# Mutating a nanobody against a bacterial PIN domain protein

The target was a bacterial PIN domain-containing protein: MQEENLILIDTGPIVALFDKDDRYHTQCLEILKEMREPLVTTWPVLTECFYLLNFSWEVQDSLWLFIRRGGIEIYHLGQDLLIRCHELMKQYSDLPMDLADATLVALADFLEVHKVFTLDHKDFSIYRFKQKKRFTLIPSII

The starting nanobody, numbered sequentially along its chain, was: QVQLVESGGGLVQPGRSLRLSCAASGYPRIFIIMAWYRQAPGKQRELVASIDIAGSTKYADSVKGRFTISRDNGKNTVYLQMNSLKPEDTAVYYCNVDDTDYWGQGTQVTVSS

Computed backbone of the complex, before any changes:
């Protein structure tokens, strides 16, 4: 049996996929087309996405349909992950780390997921989960 | 497995319009790219138009300005509005999703007087 590999997805790629005028639209589309692993995210990430996509209801509706049809799974963050998010934001307060990033790093700890689909290579190359582990960034080069 | 059902073809005079539809089923998530291809007798299948999940479109030069691709993500359906039809548009039209090898039977479009 093969273990399922999850990929965390950040705000940047979601916005790029659903905004045809985004400079990374084509690159993110090609990445998604070849991707076989399930995508996971959190509500804080999606809150940012829906805010940034509020220029068109039809675009927001397409994101809703993508999520509802299993294109992205949403993980519920319980009390333990809330405490971890607070610790992470304290640890990375100088960046600063926002809540959306904190939820993804906390989820990486919980799920032991090391791959992240992000356009923010500056920040995600700095973050560690399980205290020492580096993220594998998708794409590897922007 | 993916199933594709094209419809809306027919025999029309030059200068008239047709609207093609393709319903896609057998896959649980939204298709990332939907496209129309056509194949005339003795020719290779060629891309006519494509549309991605965000609504960004591409068109073959021979149809640009005359054809419009659109999609309804709620129905997993792609459309091709074909205006100002010419005899050279005569072909079997096929839809495709996510560049798969799955093809339907297509729908015949014949433009002649």
């Amino acid at each position: 049996m093969q273990e399922e590999n999850l990929i965390l997805i950040d705000t940047g790629p979601i916005v790029a996929l659903f905004d045809k005028d985004d400079r990374y639209h084509t690159q993110c589309l090609e990445i998604l087309k070849e991707m076989r692993e399930p995508l996971v995210t959190t509500w804080p990430v999606l809150t940012e996405c829906f805010y940034l996509l509020n220029f068109s209801w039809e675009v927001q509706d397409s994101l809703w349909l993508f999520i509802r049809r299993g294109g992205i799974e949403i993980y519920h963050l319980g009390q333990d992950l809330l405490i971890r998010c607070h610790e992470l934001m304290k640890q990375y307060s100088d960046l600063p780390m926002d809540l959306a990033d904190a939820t993804l790093v906390a989820l990486a700890d919980f799920l032991e997921v090391h791959k992240v689909f992000t356009l923010d290579h500056k920040d995600f190359s700095i973050y560690r989960f399980k205290q020492k582990k580096r993220f594998t960034l998708i794409p590897s080069i922007i | 497995q993916v199933q594709l059902v094209e419809s809306g073809g027919g025999l029309v005079q030059p200068g008239r319009s047709l609207r093609l539809s393709c319903a896609a089923s057998g896959y649980p998530r939204i298709f990332i790219i939907m496209a129309w291809y056509r194949q005339a007798p003795g020719k290779q299948r060629e891309l006519v138009a494509s549309i991605d999940i965000a609504g960004s479109t591409k068109y073959a030069d021979s149809v640009k300005g005359r054809f419009t691709i659109s999609r309804d993500n709620g129905k997993n359906t792609v459309y091709l509005q074909m205006n100002s039809l010419k005899p050279e548009d005569t072909a079997v039209y096929y839809c495709n999703v996510d560049d798969t090898d799955y093809w339907g039977q297509g729908t015949q479009v014949t433009v002649s007087s």

Nothing was measured in a lab: every structure and every outcome here was a computed prediction.

## 1. D52N/S56G

In the binder's CDR2 loop, D52 hydrogen-bonded to target H25 and rested against target L29, while S56 lay against target K20. With D52N/S56G, predicted affinity fell sharply below that of the starting design, which remained the incumbent.

No reliable pose emerged. Asparagine keeps aspartate's shape without its charge, so the charge may have mattered, though glycine could also have loosened the loop.

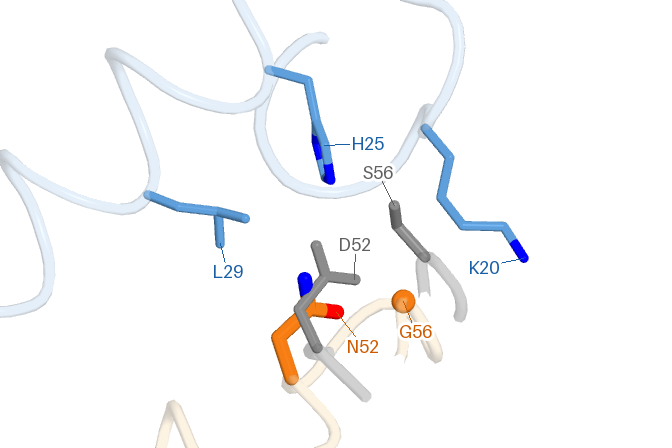
D52N/S56G near target K20, H25 and L29, with old side chains in gray, new ones in orange and target residues in blue. The close-ups each come from a single predicted structure, whose polar contacts are dashed; some don't hold up in repeat predictions, and the text doesn't count them.

## 2. R29Q/D52E

This candidate lengthened the acid facing target H25 and replaced CDR1's R29, which grazed target R69. Following these mutations, the target was expected to be bound far less well than by the incumbent.

The binder could not be placed with confidence. Charge alone may have been insufficient at position 52, but R29Q confounded the comparison.

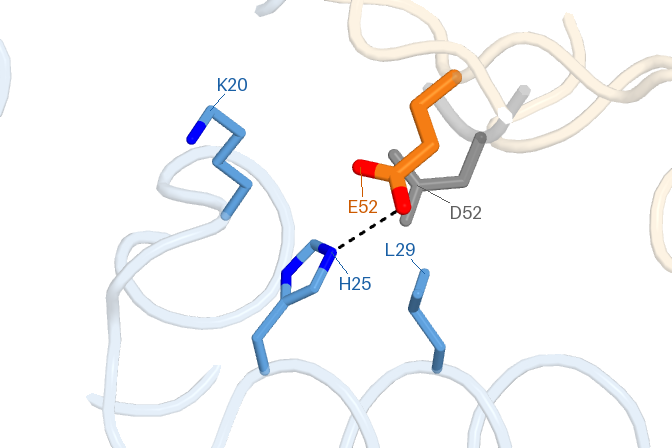
D52E beside target K20, H25 and L29.

## 3. D52Q/S56P

Binder D52, the partner of target H25, became glutamine, and S56, beside target K20, became proline. The pair was flagged as probably much looser than the incumbent.

Its pose was uncertain too. Glutamine changes both reach and charge, and proline restricts the backbone, so either could have disturbed CDR2.

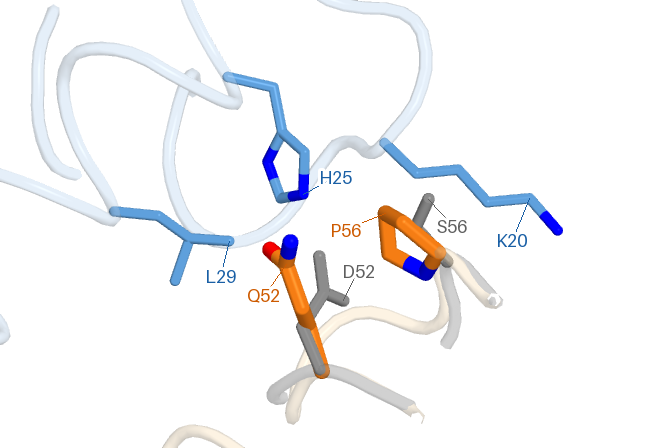
D52Q/S56P laid onto the incumbent's pose, with target K20, H25 and L29.

## 4. D52K/D99F

Two binder acids changed together: D52, facing target H25, and CDR3's D99, which formed a salt bridge with target K33. Modelled affinity decreased steeply.

There was no dependable structure to inspect. Lysine reverses the charge at position 52 and phenylalanine cannot form a salt bridge, so both were plausible causes.

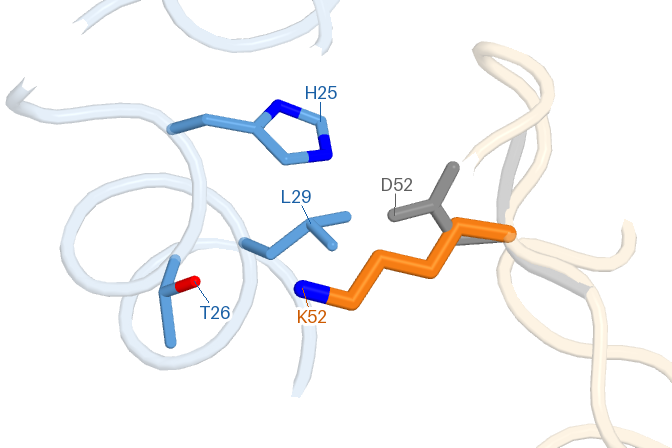
D52K overlaid on the incumbent's pose, near target H25, T26 and L29.

## 5. D52F/I53A

Here D52 became aromatic, and its neighbor I53, nestled against target F18 and F66, shrank to alanine. Afterward, the target was predicted to be held far more weakly.

No convincing pose was found. The pair probably sacrificed both the hydrogen bond to target H25 and hydrophobic contact with the target's rings.

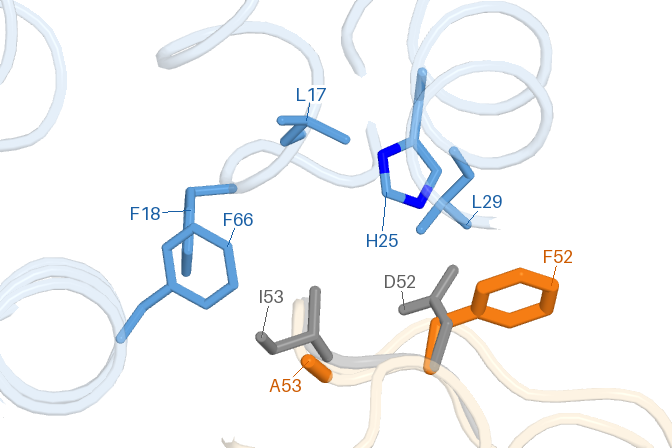
D52F/I53A placed on the incumbent's pose, among target L17, F18, H25, L29 and F66.

## 6. D52E/G55R

Glutamate again replaced D52 opposite target H25, while binder G55, which skimmed target K20, became arginine. This candidate was marked as likely to bind much more loosely.

Its placement was unresolved. All the candidates so far had lost D52, making that the common suspect, although none had changed it alone.

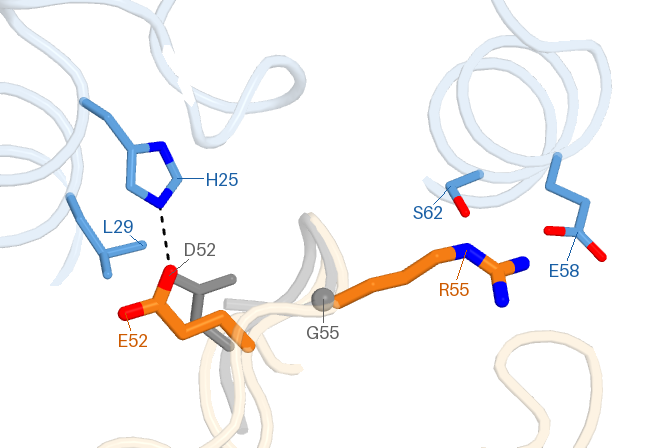
D52E/G55R with target H25, L29, E58 and S62.

## 7. I30M/G55N

CDR1's I30 sat against L65 and F66 on a target helix, and binder G55 only brushed target K20. With I30M/G55N, predicted affinity increased, and this became the incumbent.

M30 contacted target S62 and F66, binder I32 gained contact with target L29, and N55 stayed marginal. Flexible methionine may have fitted the helix better than branched isoleucine, but its contribution was not isolated.

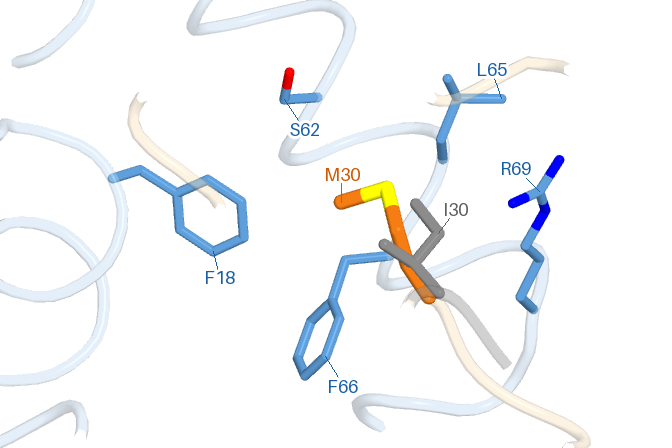
I30M among target F18, S62, L65, F66 and R69.

## 8. A54S/D98W

Binder A54 leaned on target F18 and K20, whereas CDR3's D98 had no stable partner. Following A54S/D98W, the target was expected to be bound less well than by the incumbent.

S54 added a hydrogen bond to target H25, W98 met target K33, and binder R29 bonded to the backbone of target E37. However, D99's salt bridge moved from target K33 to R36, and M30 lost target S62 and F66. The new contacts apparently did not repay those losses.

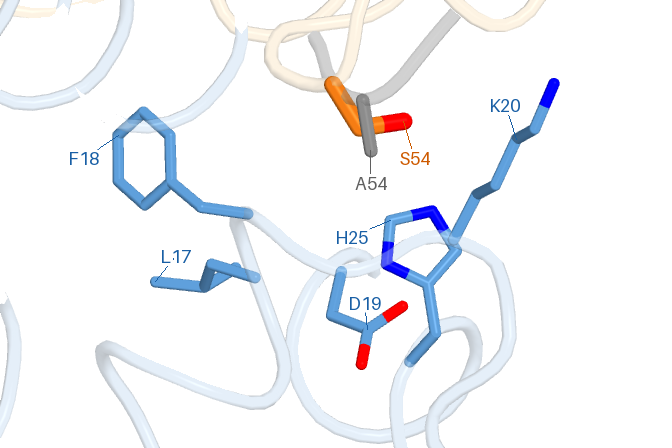
A54S beside target L17, F18, D19, K20 and H25.

## 9. P28A/I33V

In CDR1, P28 just reached target R69, and I33 pressed against target K33. P28A/I33V was predicted to be about indistinguishable from the incumbent and was not kept.

A28 remained peripheral, V33 only grazed target K33, and binder I32 lost target L29. Neither proline's rigidity nor isoleucine's extra carbon seemed essential here.

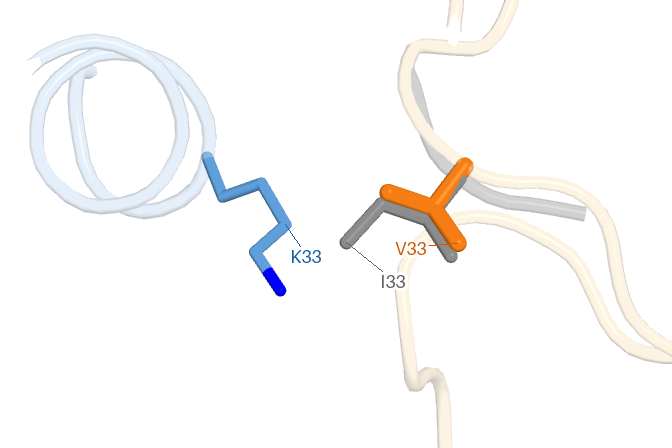
Binder I33V next to target K33.

## 10. I32L

Binder I32 lay along a target helix, touching its L29, L32 and K33. With leucine in its place, computed affinity rose, and I32L was carried forward.

The new residue kept the same partners, and binder I33 gained contact with target L29. Leucine is the same size as isoleucine but branches farther from the backbone, which probably suited this surface.

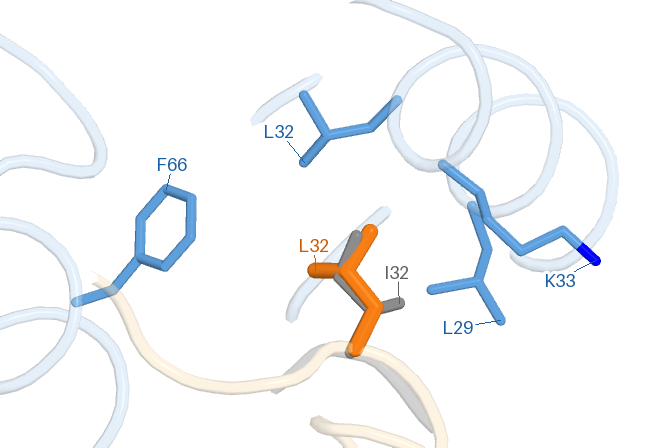
Binder I32L against target L29, L32, K33 and F66.

## 11. P28R/S56A

Binder P28 scarcely met target R69, and S56 rested on target K20. After P28R/S56A, the target was predicted to be bound better, giving a new incumbent.

The contacts did not explain the gain. Both positions kept their partners, while framework N73 lost its hydrogen bond to target S62 and D99 approached the like-charged target E30.

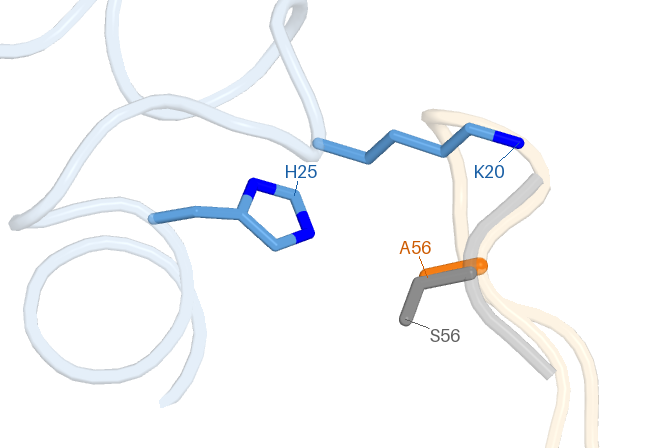
S56A near target K20 and H25.

## 12. F31P/N55W

Binder F31 made no lasting target contact, and N55 only skirted target K20. F31P/N55W was flagged as probably tighter and took over as incumbent.

P31 also lacked a steady partner, but W55 settled against target E58 and V59, and N73 regained its bond to target S62. The large ring plausibly covered additional helix surface, while proline may have stiffened CDR1. Their effects could not be separated.

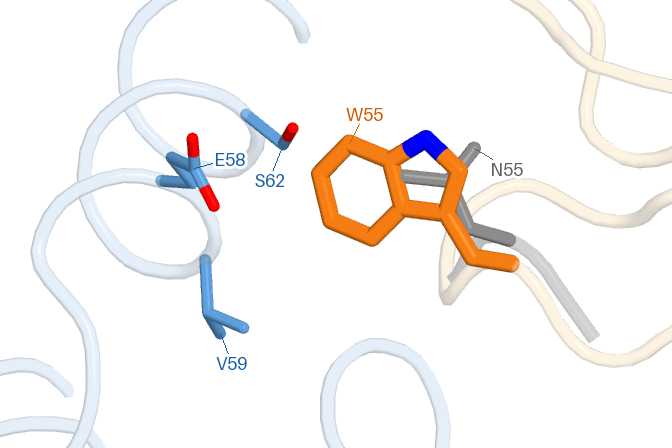
N55W beside target E58, V59 and S62.

## 13. D52Y

Binder D52, still bonded to target H25 and touching target L29, was now changed alone. With tyrosine there, predicted affinity dropped sharply.

Y52 retained the contact with target L29 but lost the hydrogen bond. Together with the earlier substitutions, this suggested that target H25 favored a short acid in exactly this spot.

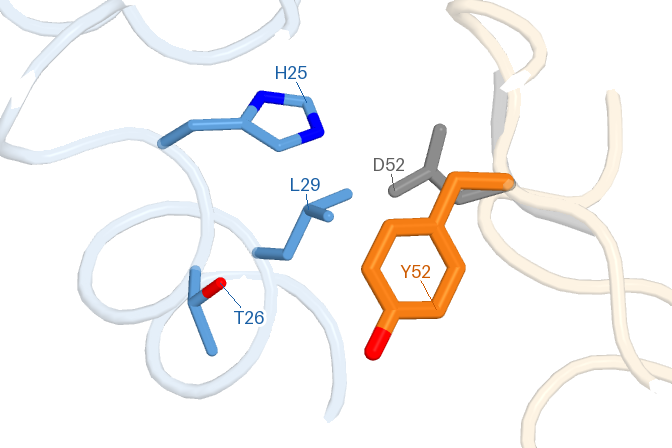
D52Y with target H25, T26 and L29.

## 14. M30I/W55G

In the incumbent, M30 touched target S62, L65 and F66, and W55 covered target E58 and V59. Following a return to the starting residues at both sites, the target was expected to be bound far more weakly.

I30 contacted target L65 and R69, and G55 merely brushed target K20. Binder R28 also lost a hydrogen bond to the backbone of target M35, and R29 left target F66. Poorer packing in both loops likely contributed.

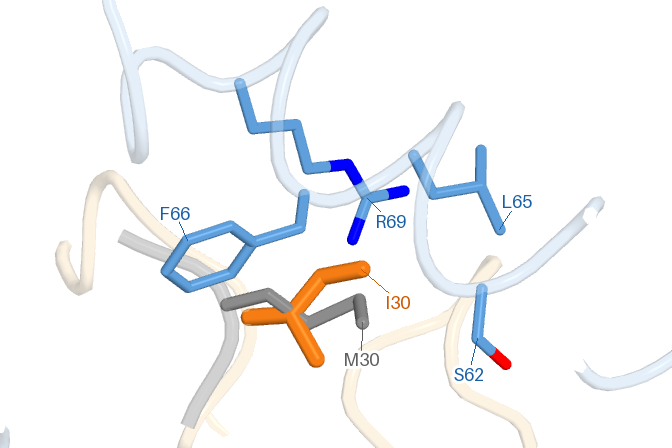
M30I near target S62, L65, F66 and R69.

## 15. L32Y/D99N

Binder L32 sat among target L29, L32, K33 and F66, while D99 was salt-bridged to that same lysine. L32Y/D99N came out as probably looser than the incumbent.

Y32 kept those neighbors and, like binder I53, reached target L17. But neutral N99 gave up the salt bridge, and binder R28 and R29 lost target M35 and F66, respectively. The missing charge, the bulkier ring or both could have been responsible.

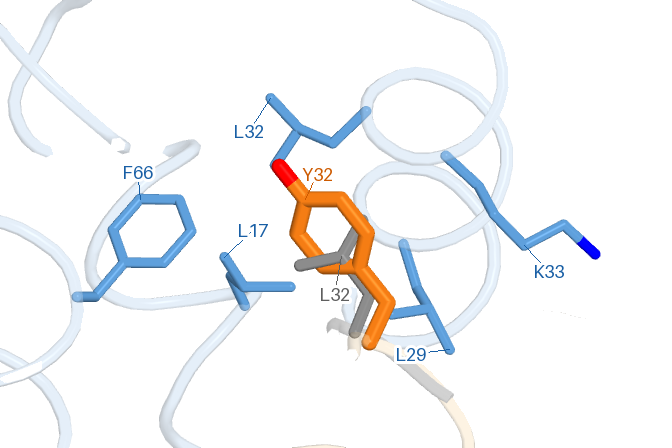
Binder L32Y among target L17, L29, L32, K33 and F66.

## 16. L32I

This candidate restored isoleucine at binder position 32, where leucine touched target L29, L32, K33 and F66. With that reversal, modelled affinity decreased.

I32 held on to target L29 and L32 but not K33 or F66, supporting the idea that the position of the branch mattered.

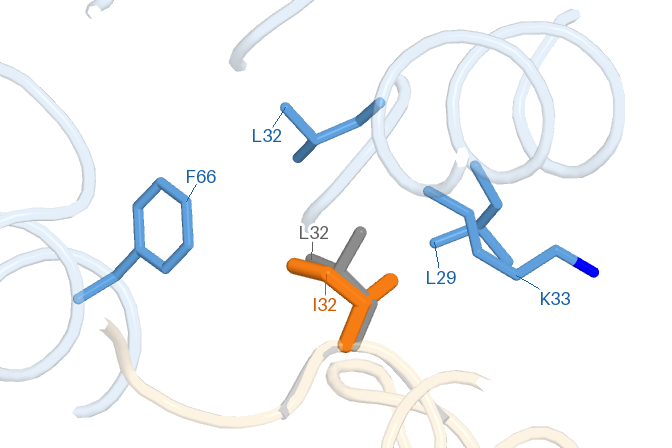
Binder L32I facing target L29, L32, K33 and F66.

## 17. M30I/L32W

Binder M30 and L32, which shared target F66 as a partner, became isoleucine and tryptophan. Afterward, the target was predicted to be held far less tightly.

W32 kept leucine's partners, while target S62 lost contact with position 30 and gained it with W55. Binder R28 and R29 again lost target M35 and F66. Altered branching and added bulk may have displaced CDR1, though neither could be blamed alone.

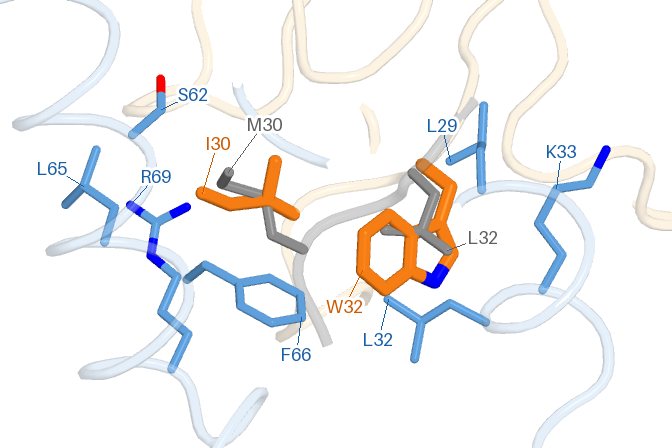
Binder M30I/L32W with target L29, L32, K33, S62, L65, F66 and R69.

## 18. R29L/D98E

Binder R29 lay against target F66, and D98 lightly touched target K33. R29L/D98E was flagged as probably weaker than the incumbent.

The leucine met target R69 and G70 instead, and E98 stayed peripheral. Binder I33 gained target L29, but R28 lost its bond to target M35, binder L32 left target F66, and D99 packed less closely with target K33. A shift in CDR1 was one possible cause.

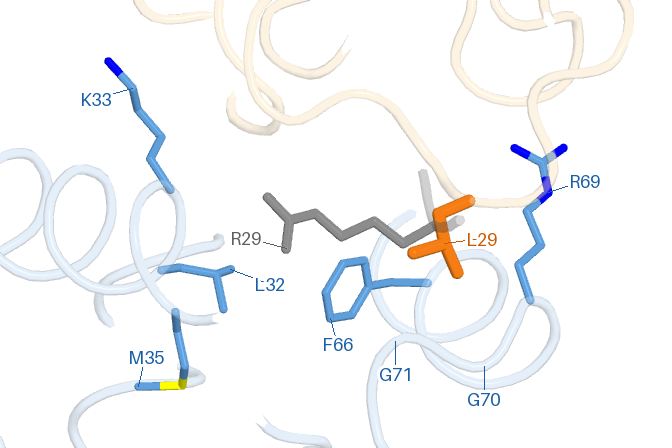
R29L near target K33, M35, F66, R69 and G70.

## What this target wants from a binder

Candidate 12 was the best design, with far stronger predicted binding than the start. It carried P28R/I30M/F31P/I32L/G55W/S56A: QVQLVESGGGLVQPGRSLRLSCAASGYRRMPLIMAWYRQAPGKQRELVASIDIAWATKYADSVKGRFTISRDNGKNTVYLQMNSLKPEDTAVYYCNVDDTDYWGQGTQVTVSS

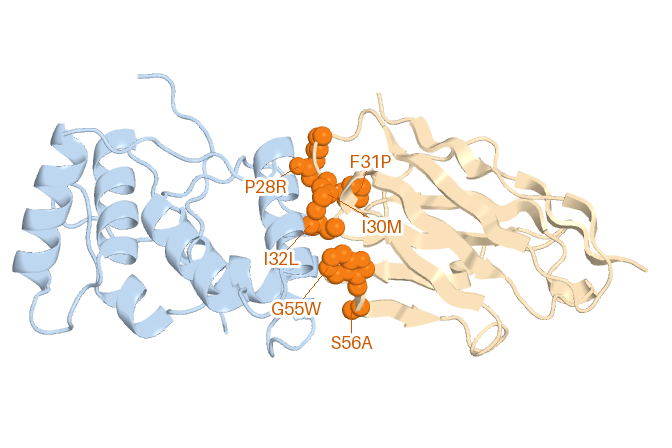
The final complex, with the target in pale blue, the binder in pale orange and side chains that differ from the start as orange spheres.

The predictions favored a short acid, binder D52, facing target H25. They also favored well-fitted hydrophobic side chains around target F66: flexible M30, leucine over isoleucine at 32, and I53. Small A54 and A56 sat beside target K20, and broad W55 covered target E58 and V59. Of these preferences, only those at 52 and 32 were tested by single mutations.

Polar contacts completed the modelled interface: binder D99 with target K33, R28 with the backbone of target M35, and framework N73, G74 and N76 with target R69.

The predictions argued most strongly against replacing D52. With less certainty, because the mutations came in pairs, they also disfavored aromatics at 32, stripping the side chains at 53 or 55, neutralizing D99, and trading CDR1's contacts with target F66 for new ones elsewhere.